# Mutating a nanobody against a Paenibacillus PRD domain-containing protein

The target is a PRD domain-containing protein from Paenibacillus.

Target sequence: MFNLNEVMEEIPQKTEASAEKLEIVQTLLTDLRLMSEDISLSIPHTKAVIIGIHLLAFLRRVDLDEYLPEIEPEMFEELSTESIELSKRLFSSYQFPPTRKLDDAEVFFLAVHFEAAKSN

Starting nanobody, numbered sequentially along the chain: DVQLVESGGGSVQAGGSLRLSCAASGKTSGIKMMGWFRQAPGKEREGVAAGRVIDGKTYYADSVKGRFTVSLDNAENTVYLQMNSLKPEDTALYYCAAADFSSSYWFSEEVYDYWGQGTQVTVSS

In silico complex, binder last:
Amino acid sequence: MFNLNEVMEEIPQKTEASAEKLEIVQTLLTDLRLMSEDISLSIPHTKAVIIGIHLLAFLRRVDLDEYLPEIEPEMFEELSTESIELSKRLFSSYQFPPTRKLDDAEVFFLAVHFEAAKSN
Amino acid sequence: DVQLVESGGGSVQAGGSLRLSCAASGKTSGIKMMGWFRQAPGKEREGVAAGRVIDGKTYYADSVKGRFTVSLDNAENTVYLQMNSLKPEDTALYYCAAADFSSSYWFSEEVYDYWGQGTQVTVSS
């Protein structure tokens, strides 16, 4: 399981981010650590940094009202139910602006990282 | 914990060939897919080709089908890109990428975990 302080030190070395967005990512990664323990998923340091950077990109998309390309619903068949549900659960802990809804592409691409972590 | 090192880039005249190599080191046992991306000046980075580790299945962008061949050497944790019949529009910085999950979205940067620094390919007319 990753160390939150070490992960949060490394993320700004790899990408630019405001202090506000880094606080949001820290909260999301704190929640993720608890949620992944509930399902016995161990997320190593390298994966947690990659997930953190992905979450920063998500936050920038929200700010800019931009979306990832739409995905075909059948693509969820390549992911475990566990990874999909963890992705949905993590996004449910984030307070979206009133004009923004969670879409399938965000659920899918975050879940890919959880699926990759299972091969740890 | 995975490092990717590209080699084989250079300059060639149109119609020529180049072979790119990318060696993976570190915790490589988890890698399920390796691939190639490229970025031409002023353009977004795009997927070029990828190979799936478990069965060797390969994927290609339409713009390179029939000219480029990706292959994997699982024993050496190395991916190759054989580039034949090169055109000036193939000029780009070519990146190696690797993923711990083999997604059908092989062309999407979002599914890759590890990236190389890139090797320049220049094709003159």

All structures and effects on binding are computed, and none has been tested experimentally.

## Round 1: Y105I

The nanobody's Y105, in CDR3, lies against target I71, M75, F108 and F109 and hydrogen-bonds to the backbone of E72. With isoleucine there, computed binding goes down, and the starting design stays. I105 loses I71 and E72, while nanobody V111 comes away from target F109 and V112. A short, β-branched side chain probably fits this hydrophobic patch less well.

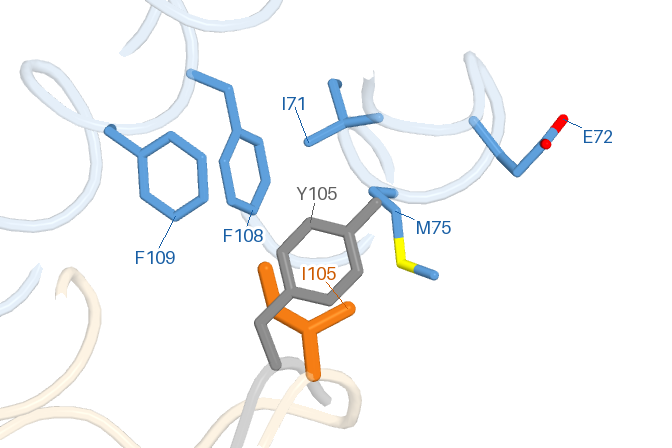
Y105I beside target I71, E72, M75, F108 and F109, with the old side chain gray, the new one orange and the target blue. These views use one predicted model apiece and draw its polar contacts as dashes; the text goes by what most predictions agree on, which may be fewer bonds.

## Round 2: Y105D/E110A

The same tyrosine changes along with CDR3's E110, which rests on target F109 and hydrogen-bonds to H54 and, through its backbone, H113. The variant is expected to be a much weaker binder and is dropped. No reliable pose emerges. Putting a carboxylate on a hydrophobic patch is plausibly costly, but the mutations cannot be separated.

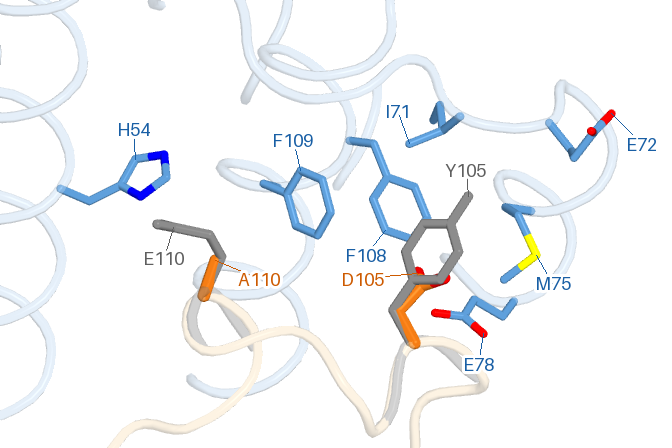
Y105D/E110A laid onto the earlier pose, with target H54, I71, E72, M75, E78, F108 and F109.

## Round 3: G30S

G30, in CDR1, makes no consistent contact with the target. Serine raises computed binding, making this the best design so far. S30 only grazes target N120, which hardly explains the gain; it may instead restrain a flexible loop.

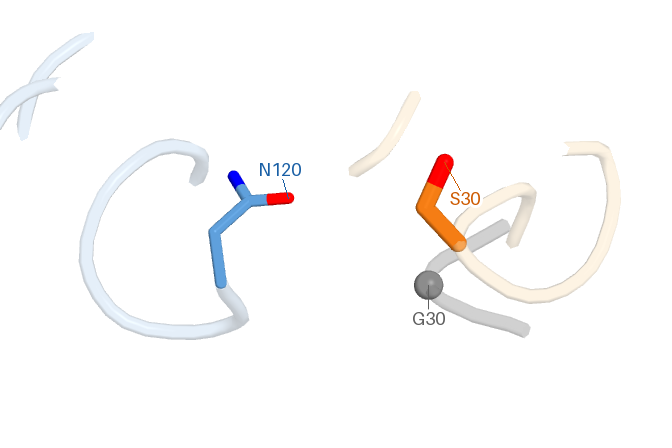
G30S with target N120.

## Round 4: Y105L/D113L

Y105 on the hydrophobic patch is mutated together with CDR3's D113, which forms a salt bridge with target K47 and touches I50. Computed binding falls steeply, so neither mutation is kept. L105 contacts target M75 and F108, while L113 retains I50 but cannot pair with the lysine. Nanobody E110 also loses its bond to target H54. The missing salt bridge is a plausible cause, though both mutations could contribute.

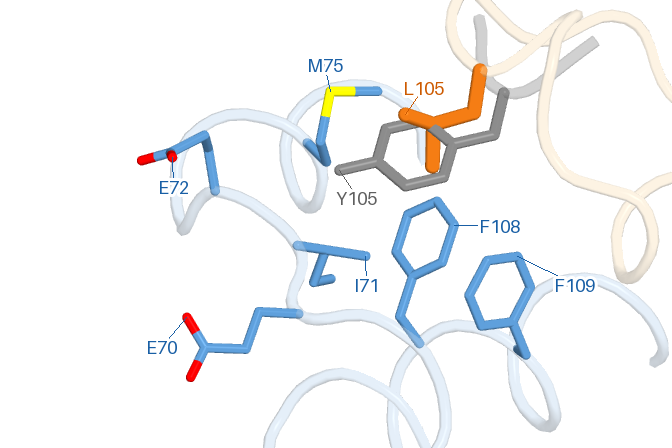
Y105L with target E70, I71, E72, M75, F108 and F109.

## Round 5: Y105L

Here leucine alone replaces the tyrosine that spans target I71, E72, M75, F108 and F109. Computed binding is about the same, and G30S remains the best design so far. L105 holds M75, F108 and F109, so the tyrosine's hydrogen bond appears dispensable. Isoleucine touched the same residues and fared worse, perhaps because of its branching. This result also implicates D113L in round 4, alone or in combination.

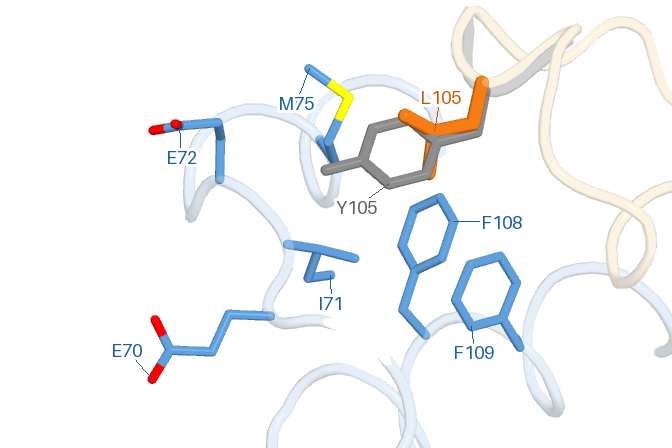
Y105L beside target E70, I71, E72, M75, F108 and F109.

## Round 6: S103R

S103, in CDR3, hydrogen-bonds to target E78. The arginine variant is expected to be a far weaker binder and is set aside. It has no dependable pose to inspect. Although its charge complements E78, arginine may simply be too large for this position.

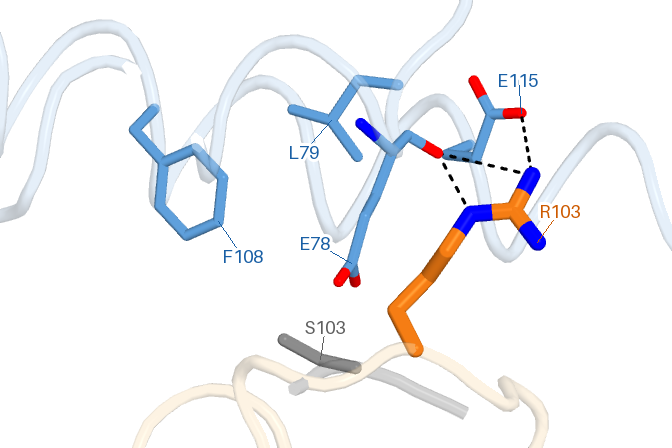
S103R with target E78, L79, F108 and E115.

## Round 7: S104Y

The neighboring S104 hydrogen-bonds to target E78 through both side chain and backbone. With tyrosine, computed binding drops sharply, and the serine stays. Again the nanobody finds no convincing placement. A rigid ring may be unable to maintain the serine's bonding geometry.

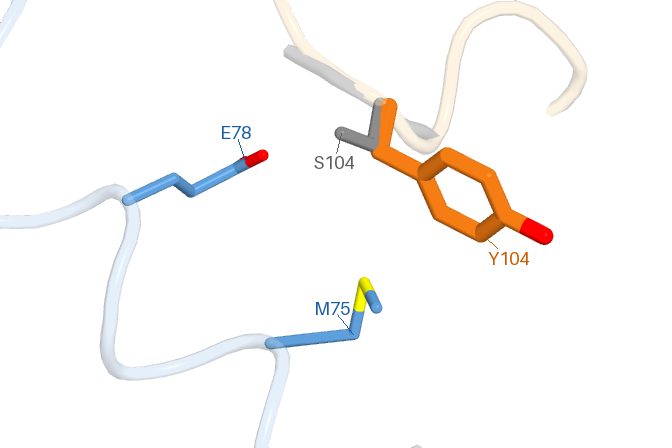
S104Y laid onto the earlier pose, with target M75 and E78.

## Round 8: S108G

The nanobody's S108, in CDR3, sits against target F109. Computed binding goes down a long way with glycine, which is not retained. G108 makes no lasting contact, and nanobody Y105 loses target I71, E72 and F108. The serine seems to support the loop shape that positions the tyrosine.

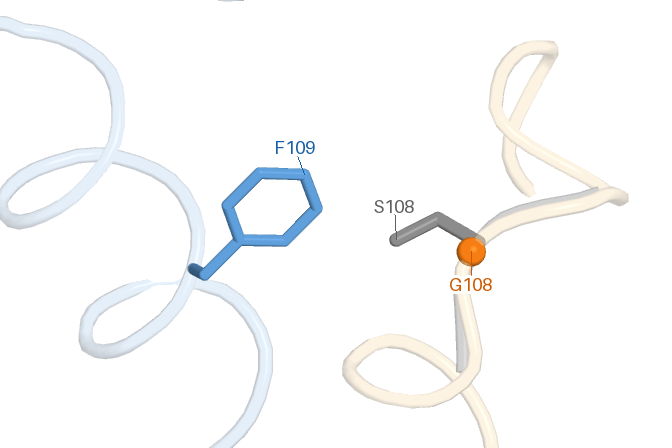
S108G with target F109.

## Round 9: S104R

Arginine replaces the serine at 104 and its hydrogen bonds to target E78. This design is expected to be a stronger binder and, carrying G30S/S104R, becomes the best so far. R104 preserves the backbone bond to E78, adds a salt bridge with it, lies along target M75 and hydrogen-bonds to the backbone of E74. Unlike tyrosine, it is flexible and positively charged, which likely suits this acidic helix.

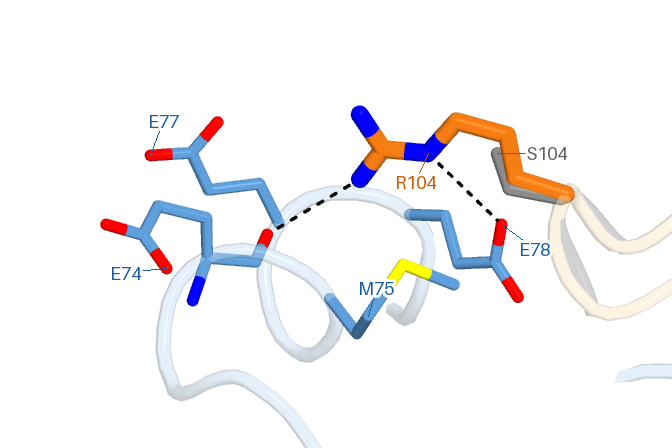
S104R with target E74, M75, E77 and E78.

## Round 10: D100E/F101Y

In CDR3, D100 forms a salt bridge with target K47, and F101 nestles among target E78, L79, V112, E115 and A116. The pair of mutations leaves computed binding essentially unchanged and is not carried forward. E100 keeps the salt bridge, while Y101 keeps the packing and adds hydrogen bonds to E78's side chain and backbone. Those bonds may only repay the cost of taking the hydroxyl out of water, or the mutations may offset each other.

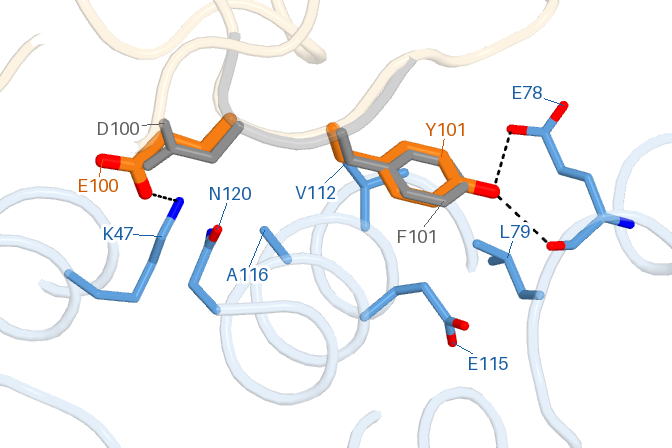
D100E/F101Y with target K47, E78, L79, V112, E115, A116 and N120.

## Round 11: D100E/E110Q

D100, the partner of target K47, now changes with E110, which contacts target L68 and F109 and hydrogen-bonds to H54 and H113. Computed binding goes up, and both mutations join the best design so far. E100 still pairs with K47. Q110 keeps the packing without the hydrogen bonds, and CDR1's K32 gains a bond to target N120. A neutral amide may sit more comfortably beside leucine and phenylalanine, but neither mutation is tested alone.

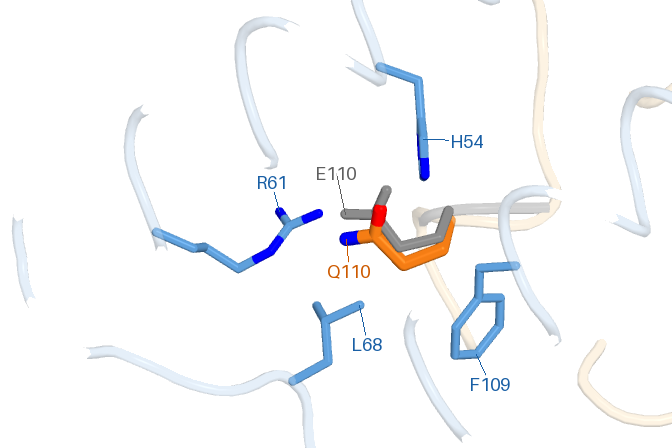
E110Q with target H54, R61, L68 and F109.

## Round 12: Y105N

Y105 still covers target I71, M75, F108 and F109 and bonds to the backbone of E72. Asparagine is expected to make a much weaker binder, so tyrosine stays. N105 reaches only M75. Given that leucine was tolerated, the likely problem is the loss of nonpolar surface against the phenylalanines.

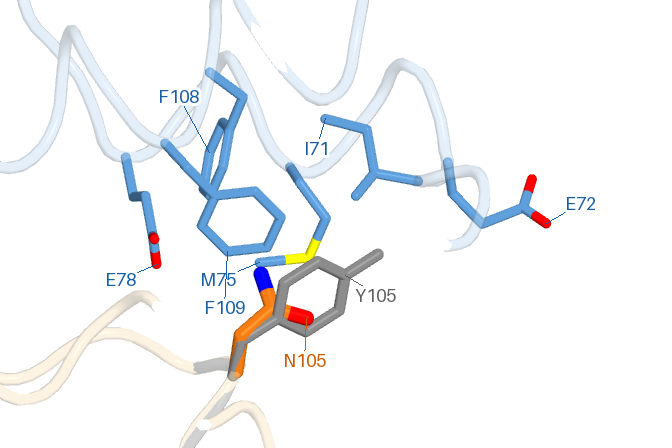
Y105N with target I71, E72, M75, E78, F108 and F109.

## Round 13: S108G

The serine against target F109 is again replaced by glycine, now alongside R104, E100 and Q110. Computed binding goes down, and the mutation is discarded. As in round 8, G108 loses its hold on the target, and nanobody Y105 loses target E72 and F108. The repetition supports a role for S108 in shaping the loop.

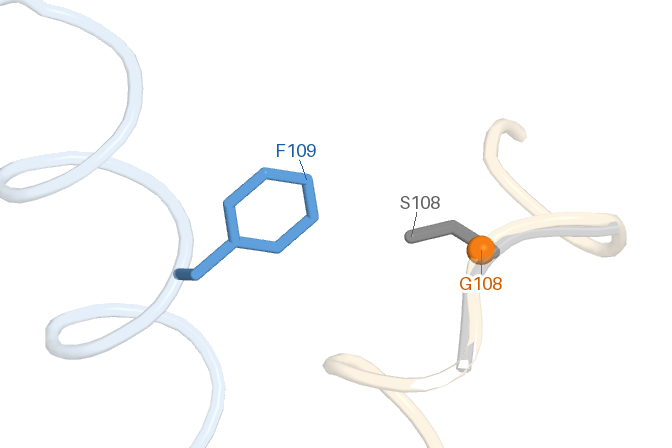
S108G beside target F109.

## Round 14: Q110Y

The nanobody's Q110 rests against target L68 and F109. Tyrosine makes little difference to computed binding, and glutamine is retained. Y110 keeps that packing and extends to target P69. The position appears to accommodate different neutral side chains without rewarding extra bulk.

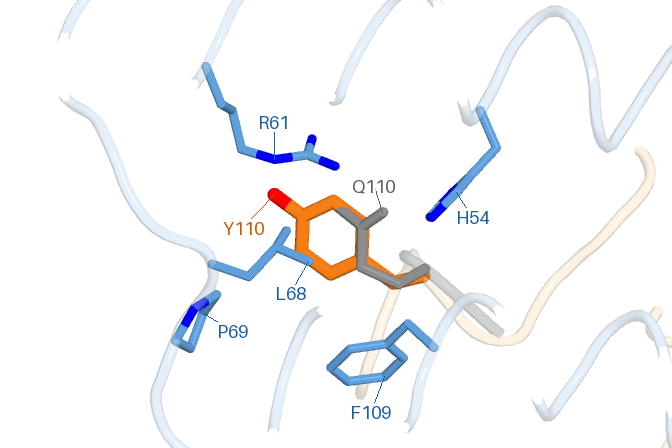
Q110Y with target H54, R61, L68, P69 and F109.

## Round 15: S103N

The serine at 103, hydrogen-bonded to target E78, becomes asparagine. A far weaker binder is expected, and the mutation goes no further. N103 merely brushes target E78 and V112. Nanobody R104 loses its backbone bond to E78, and K32 its bond to target N120. Together with S103R, this suggests a tight site that needs serine's small size and short reach.

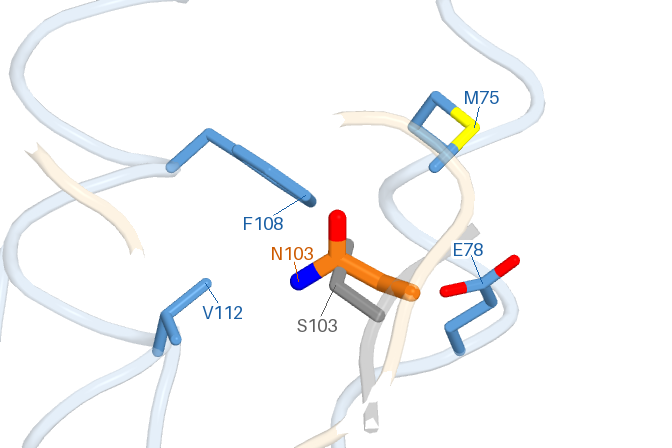
S103N with target M75, E78, F108 and V112.

## Round 16: S108Y/D113G

The nanobody's S108 touches target F109, while its D113 pairs with target K47, contacts I50 and hydrogen-bonds to H113. Mutating both sends computed binding sharply down, and the round 11 design stands. Y108 spreads over target P69, M75 and F109, but G113 retains only a glancing contact with I50. Nanobody R104 and Y105 lose target M75 and I71, respectively. Crowding by the ring and loss of the salt bridge could both contribute.

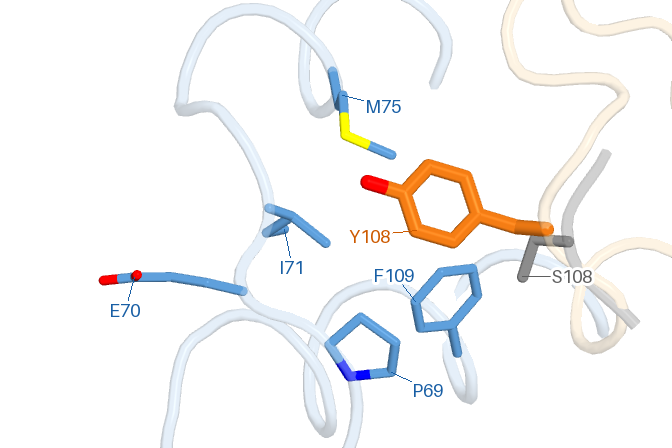
S108Y with target P69, E70, I71, M75 and F109.

## The final design

The best design overall is G30S/D100E/S104R/E110Q, which is expected to be a much stronger binder than the start and has a confidently predicted interface.

Final sequence: DVQLVESGGGSVQAGGSLRLSCAASGKTSSIKMMGWFRQAPGKEREGVAAGRVIDGKTYYADSVKGRFTVSLDNAENTVYLQMNSLKPEDTALYYCAAAEFSSRYWFSEQVYDYWGQGTQVTVSS

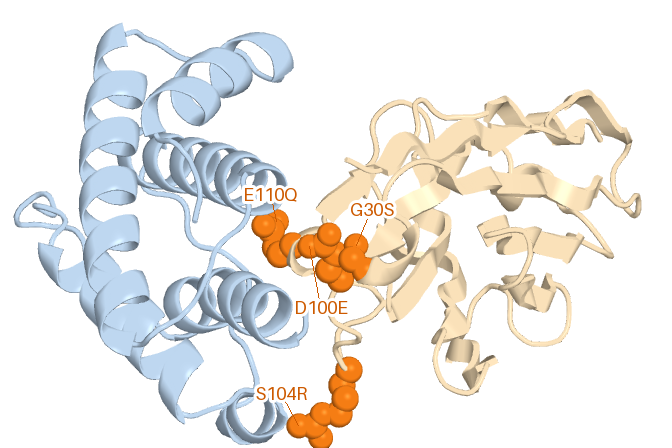
The final complex, with the target pale blue, the nanobody pale orange and the mutated side chains as orange spheres.

## What the predictions favor

CDR3 carries most of the interface. The target's hydrophobic patch around M75, F108 and F109 favors tyrosine or leucine at nanobody position 105, over isoleucine or a small polar residue. Nanobody F101 supplies an aromatic ring against target L79, V112 and A116, though it is never varied alone.

Around that packing, the predictions favor complementary charges. Target E78 is best served by a small serine at nanobody 103 and an arginine at 104. Target K47 pairs with acidic residues at nanobody 100 and 113, and both variants lacking D113 fare poorly, albeit with a second mutation present. On the nanobody, neutral glutamine or tyrosine suits position 110, and serine is preferred to glycine at 30 and 108, possibly for loop shape.

The changes to avoid in the nanobody are larger side chains at 103, tyrosine at 104, loss of hydrophobic bulk at 105, glycine at 108 and, probably, removal of the charge at 113.